Q: What are the two sequences?

A: The target is a plasmid stabilization system family protein from the Brucella/Ochrobactrum group: MTPFIRPAAQADLIEIGDYIAIDNPDRALSFIAEFKALIFSAIAVRPDSFPARPDLGEGLRVARHHRYLVFFTHNAERIEVLRILHGARDLQSILN

The starting design is an 86-residue minibinder: SEMEEGLAILRRFFGKSDAGREAVEALAEKLDEALEALKALKAYVRRTGDVDEDDPEFRKLVVRMVKIAVRNYVERSFGEEARRRQ

Structure prediction before any mutation:
């Protein structure tokens, strides 16, 4: 099942890459590529292996990559990545 | 060409990893978005006569190019074009 990455999550990835590029240009693209691997290999293959976070949203699951959290939903028809956010942010405020 | 000259510079500095090489080639595929950044890099080298990777001006040019590459990589890897190519 091929995950759909929402425009907001794509914008989150660009923001993350831009932030890293300032001090670590060599690392920015490889870091974003690691998210691609997480999403299209791990999440796509075993979406139910990732913790549910119903406190943050109905049907919501989370995968961690370093200090970042990949928020996605999964049902019988598709996987949808909603946001990719730094774990120190106020997640309830942002996800609502 | 100006594009080939700028790409040769980028390949020298970012060719040390597979991800870096892939990113430079993705930038090359998006000529219109990369052209002004490559012109600025060429102008820098012409003015200074050499590339000092610790020079803040050079680092700003690199950051500008990396940001373009990040946007293109995200679009290519996660956008509707990536799904259509599947």

Q: Where do they meet?

A: The binder's fourth helix lies along a mostly helical stretch of the target, from Q10 to F40, and also reaches the target's I5 in a loop. All structures here are models, and every effect on binding is a prediction untested by experiment.

Q: What happens when the starting binder takes V63A, R71P and G79D?

A: Predicted binding is far weaker, so the mutant is dropped. Originally, V63 rests against the target's A21 and I22, R71 meets its I14, and G79 grazes its Q10. The mutant has no reliable placement, so its contacts are unknown. Proline may disrupt the binding helix, but the mutations cannot be separated.

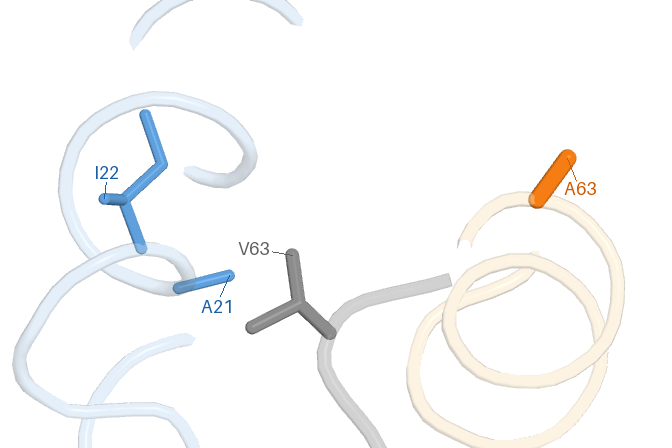
V63A near the target's A21 and I22, with the mutant laid onto the earlier pose, the old side chain gray, the new one orange and target residues blue. Here and below, any dashes link polar atoms that lie close in one sampled model; the discussion ignores those that don't recur across predictions.

Q: What about F14Y with A23S?

A: The predicted effect is neutral, and the starting design stays. Neither the binder's loop residue F14 nor A23 in its second helix holds a steady contact beforehand. Y14 only brushes the target's D26, and S23 its L29, so the added hydroxyls seem to find little to do. The binder's V63 also slips off the target's A21.

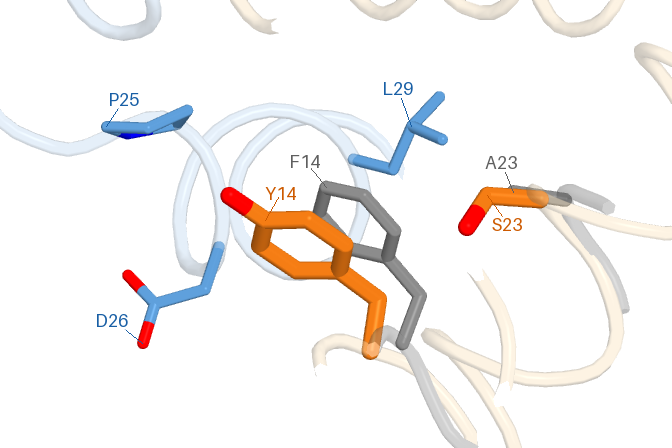
F14Y and A23S with the target's P25, D26 and L29.

Q: And L31D with S77H?

A: This pair is predicted to be helpful and becomes the best design so far. Binder position 31, in a loop, stays clear of the target. In the fourth helix, S77 already touches the target's K36, and H77 adds a hydrogen bond, as an uncharged histidine can accept one from lysine. The neighboring F78 trades its packing against the target's Q10 for the hydrophobic I32, F35 and I39. That suggests a better seated helix end, though neither mutation is tried alone.

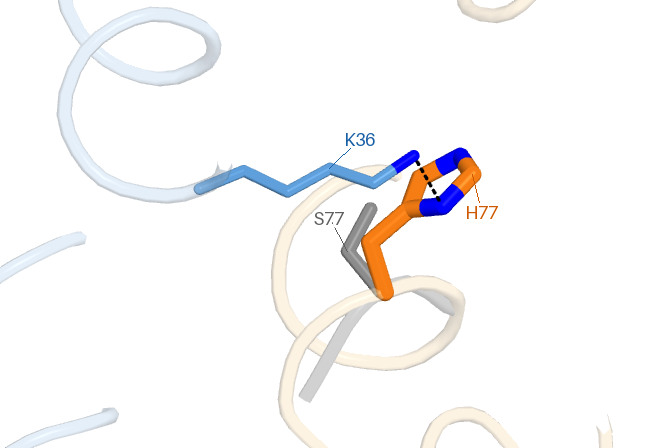
S77H beside the target's K36.

Q: On that design, what do D31S and E80R do?

A: They are predicted to be harmless but no improvement, so neither is kept. Binder position 31 still makes no steady contact, and R80, in the fifth helix, gives up E80's faint touch on the target's F4. The binder's R71 and F78 lose the target's I14 and I39, respectively, at no apparent cost.

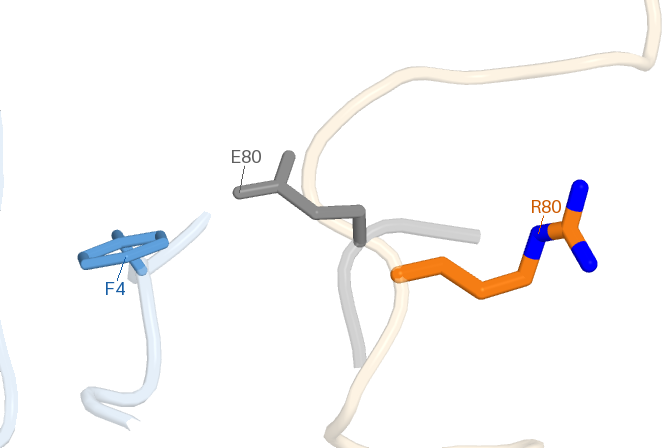
E80R near the target's F4.

Q: How does A19R with R83M fare?

A: Predicted binding is about the same, and both are left behind. In the binder's second helix, A19 skims the target's L29, whereas the longer R19 lies against its S30. M83, in the fifth helix, grazes the target's T2 and P3, where R83 has no steady partner. These contacts may be too peripheral to matter.

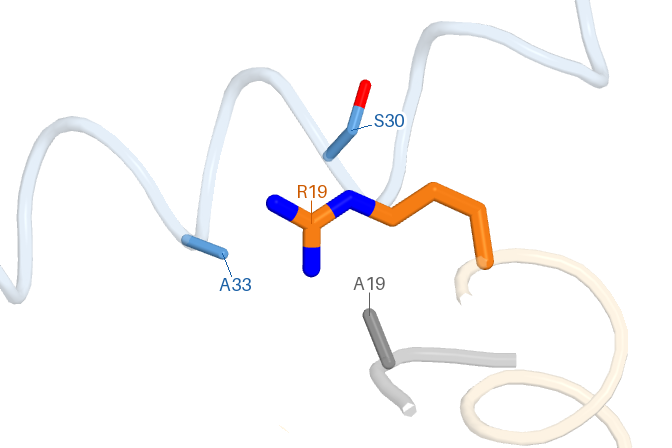
A19R near the target's S30 and A33, with the old binder laid onto the new pose.

Q: What about K67R with H77A?

A: The predicted effect is negative, so K67 and H77 stay. R67 keeps lysine's contact with the target's D18 and adds a salt bridge. A77 still touches the target's K36 but cannot hydrogen-bond through its side chain. The binder's F78 shifts from the target's I32 and F35 back toward Q10, and V74 loses the target's L13. Those losses plausibly outweigh the salt bridge.

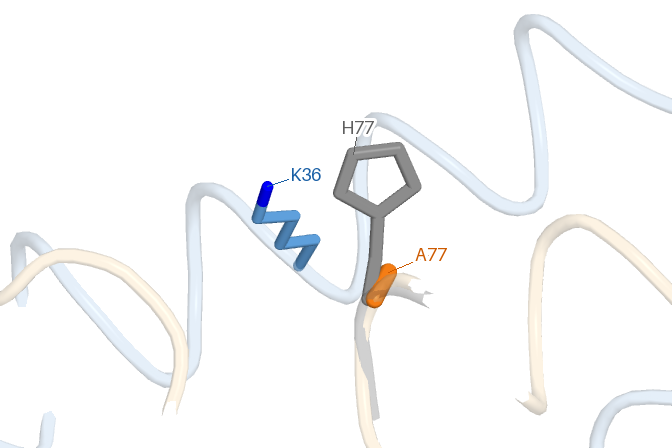
H77A beside the target's K36.

Q: What comes of F78V and E80L?

A: Predicted binding is weaker, and the mutant is set aside. The binder's F78 fills a largely hydrophobic pocket formed by the target's I5, L13, I32, F35, K36, I39 and F40. Valine reaches only I5, L13 and K36, and H77's hydrogen bond disappears. L80 loses the light contact with the target's F4. Since E80R is tolerated, an underfilled pocket is the likelier cause.

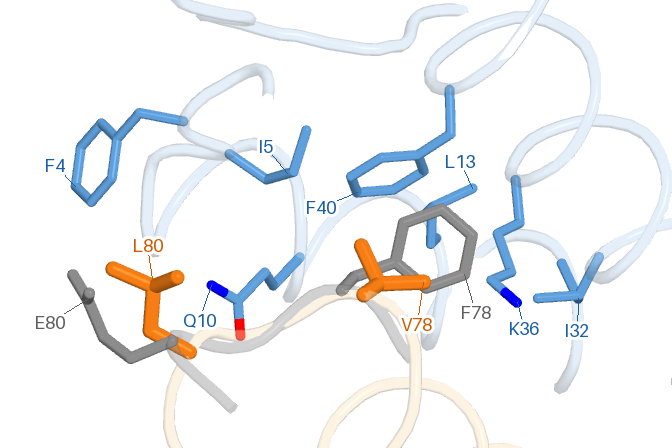
F78V and E80L with the target's F4, I5, Q10, L13, I32, K36 and F40.

Q: And V70G, R71Y and V74I together?

A: They are predicted to be harmful and are not kept. The binder's V70 sits against the target's G17 and L29, while glycine only skims L29 and I32. Y71 retains the target's I14, and I74 adds I32 to valine's contacts with Q10, L13 and I14. H77's hydrogen bond is lost. Glycine may leave a gap and loosen the helix, though the other mutations could contribute.

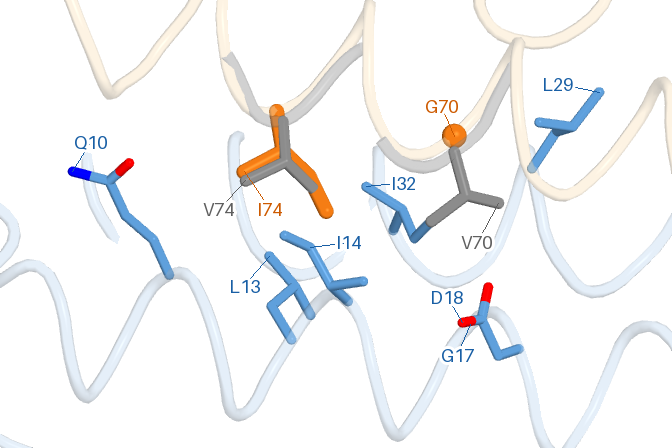
V74I and V70G with the target's Q10, L13, I14, G17, D18, L29 and I32.

Q: What does V70I do alone?

A: Predicted binding is essentially unchanged, so valine stays. Isoleucine remains against the target's G17 but loses L29. Elsewhere, the binder's F14 gains the target's P25, while V74 and F78 lose L13 and I32, respectively. The extra carbon seems to fit without adding anything overall.

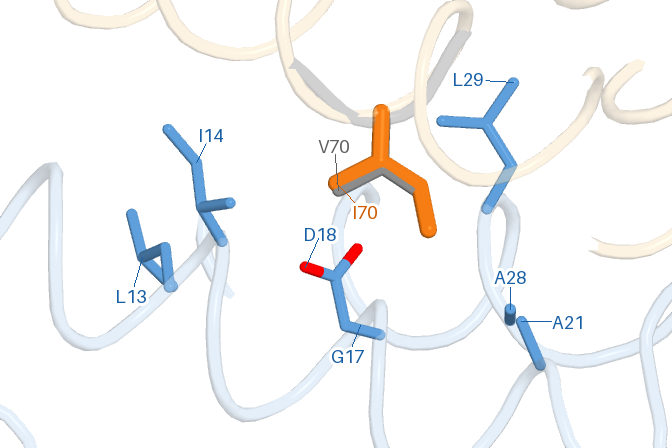
V70I among the target's L13, I14, G17, D18, A21, A28 and L29.

Q: What about V62P with V70L?

A: The predicted effect is strongly negative, and both are discarded. P62 touches the target's P25 just as valine does, and L70 keeps G17 and L29 while adding I32. The binder's Y73, V74 and F78 each lose some packing, but that hardly explains so large a drop. Proline lacks the backbone NH that a helix uses for hydrogen bonding, so distortion of the fourth helix is a reasonable suspicion.

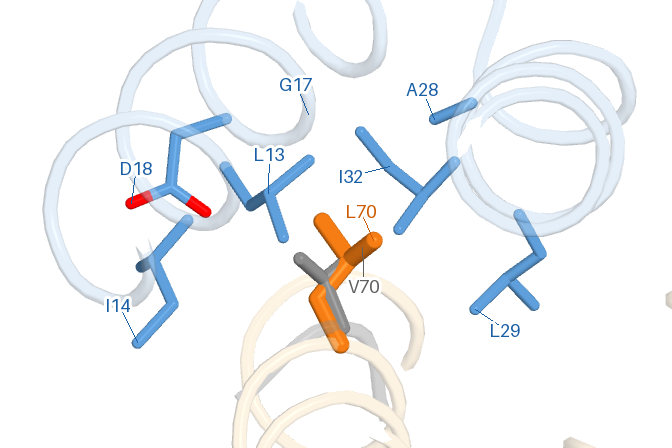
V70L among the target's L13, I14, G17, D18, A28, L29 and I32.

Q: And F14H?

A: It is predicted to be harmless, with no gain, so F14 stays. Neither ring makes steady contact with the target from this binder loop, which probably explains the indifference.

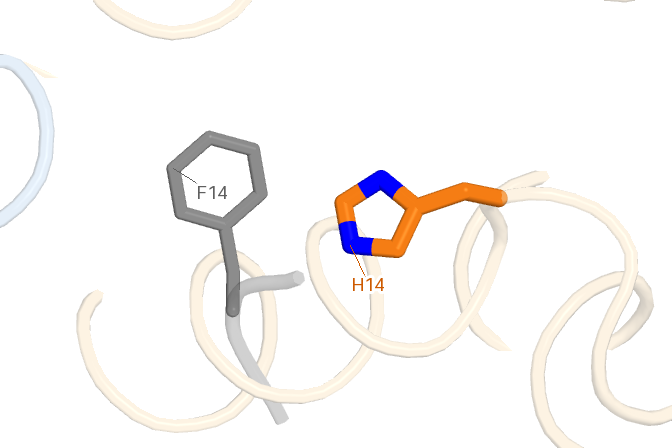
F14H, with the old binder laid onto the new pose and no target residue close enough to draw.

Q: What happens with F78Y?

A: The predicted effect is neutral, and phenylalanine is retained. Tyrosine occupies much the same target pocket, exchanging packing against I32 and I39 for hydrogen bonds to the backbone of I32 and K36. H77 loses its own bond to the target's K36, so that bond appears dispensable here. Either large aromatic ring seems to suit the pocket.

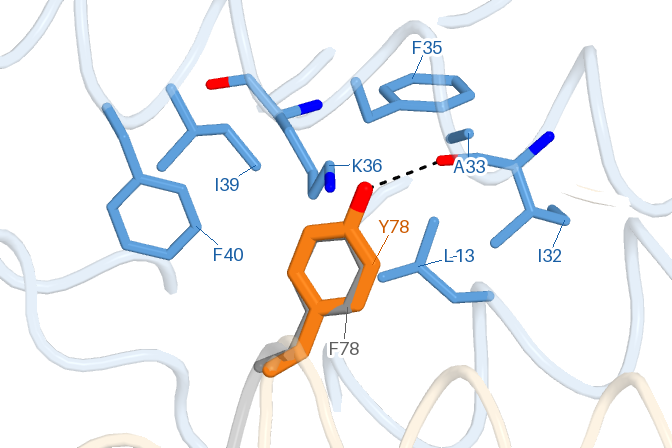
F78Y among the target's L13, I32, A33, F35, K36, I39 and F40.

Q: How about A69H with R71L?

A: Predicted binding is weaker, so neither is adopted. H69 presses against the target's L29, which alanine only grazes, and L71 keeps arginine's contact with I14. Meanwhile, the binder's Y73, V74 and F78 lose the target's L29, L13 and I32, respectively. Histidine may crowd out Y73, but the contacts do not settle which mutation is responsible.

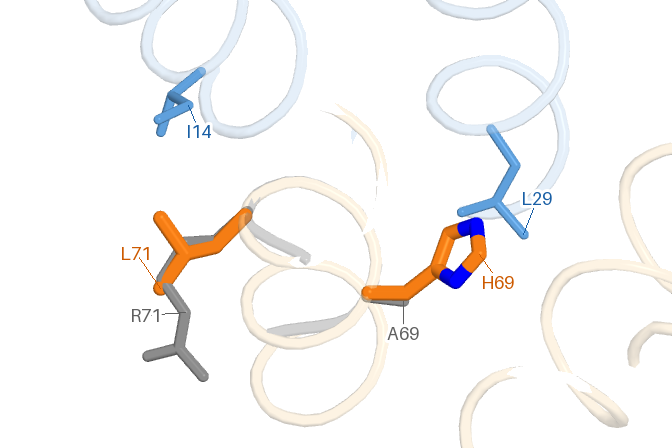
R71L and A69H with the target's I14 and L29.

Q: What does V63Y do?

A: The predicted effect is positive, making this the best design so far. Like valine, Y63 lies against the target's A21 and I22, but it also hydrogen-bonds to the backbone of D18. The binder's F14, A19 and V74 gain the target's P25, L29 and I32, respectively, while F78 loses I39. This lone mutation earns the credit, probably because tyrosine covers a nonpolar patch while reaching a polar partner.

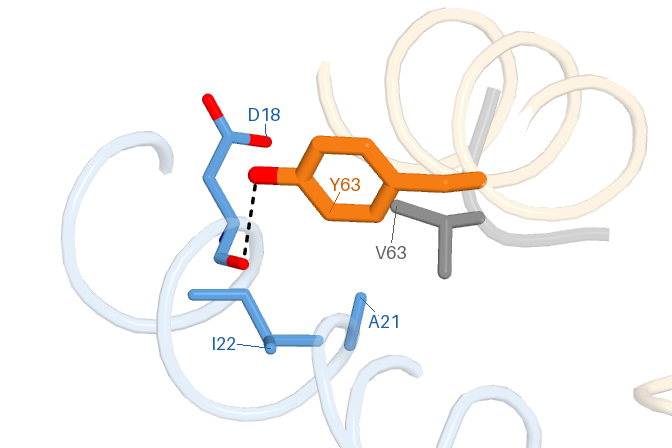
V63Y with the target's D18, A21 and I22.

Q: With Y63 in place, what about F58L, M65A and V70I?

A: Predicted binding is stronger, and all three are carried forward. Binder positions 58 and 65, in the fourth helix, have no steady target contact before or after. I70 keeps the target's I14, G17 and L29, which valine touches in this background, but loses I32. The binder's S17 gains a hydrogen bond to the target's D26. Because V70I alone is neutral earlier, the smaller residues may help by letting the binder settle differently, though that remains an inference.

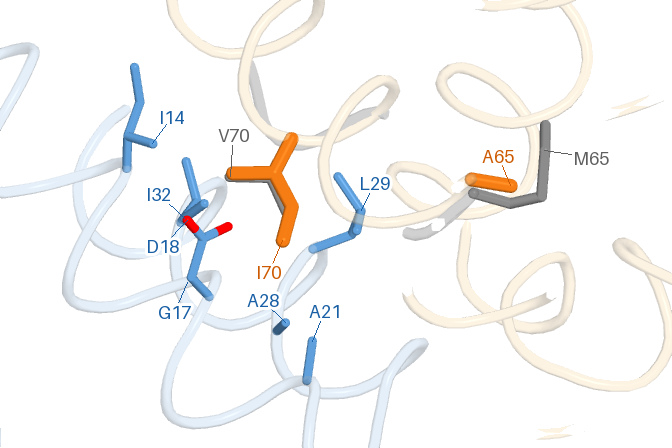
V70I and M65A with the target's I14, G17, D18, A21, A28, L29 and I32.

Q: And F14Y with A23Q?

A: This pair is predicted to be very harmful and is rejected. The binder's F14 now rests against the target's P25 and D26, and Y14 adds L29. Q23 touches the target's L29, as alanine does. However, the binder's S17 loses its hydrogen bond to D26, and V74 loses the target's L13. F14Y is tolerated earlier alongside the small S23, so glutamine may be too bulky, but tyrosine could also fit less well now that the loop is engaged.

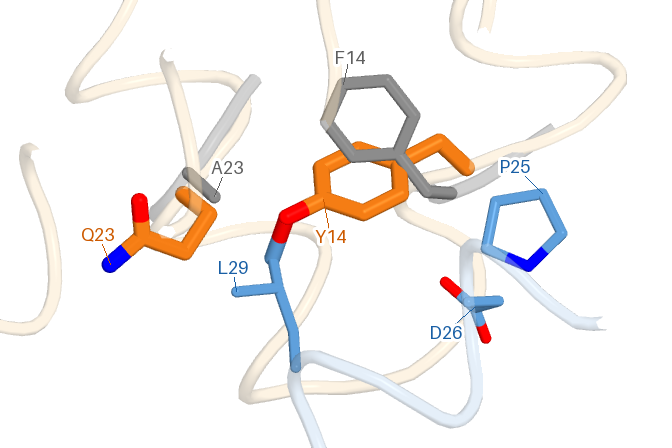
F14Y and A23Q with the target's P25, D26 and L29.

Q: Which design is best overall?

A: The one carrying L31D, F58L, V63Y, M65A, V70I and S77H. Its modeled interface is confident, and its predicted binding is far stronger than the starting design's.

Its sequence is: SEMEEGLAILRRFFGKSDAGREAVEALAEKDDEALEALKALKAYVRRTGDVDEDDPELRKLVYRAVKIAIRNYVERHFGEEARRRQ

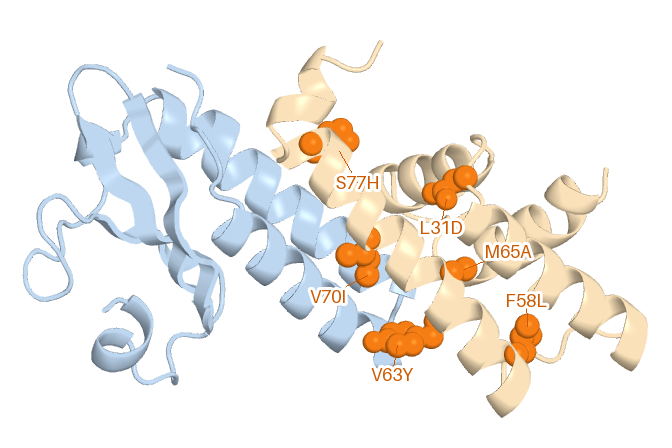
The whole final complex, with the target pale blue, the binder pale orange and side chains that differ from the start as orange spheres.

Q: What does this target want from a binder?

A: The predictions favor a continuous helix anchored at both ends of the site. At binder position 78, phenylalanine or tyrosine fills the pocket around the target's I5, L13, F35 and F40, with H77 beside the target's K36. At position 63, tyrosine covers the target's A21 and I22 and bonds to the D18 backbone.

Between them, valine or isoleucine at 70, along with V66, Y73 and V74, supplies hydrophobic packing, while K67 and R71 meet the target's D18 and I14. Alongside, the binder's loop from G15 to S17 hydrogen-bonds to the target's D26, and the small A19 and A23 flank its L29.

The predictions argue against proline or glycine within the binding helix, shrinking position 77 or 78, and crowding the target's L29 from position 23 or 69, although each warning comes from combined mutations. An added contact, even a salt bridge, need not improve predicted binding when the surrounding packing loosens.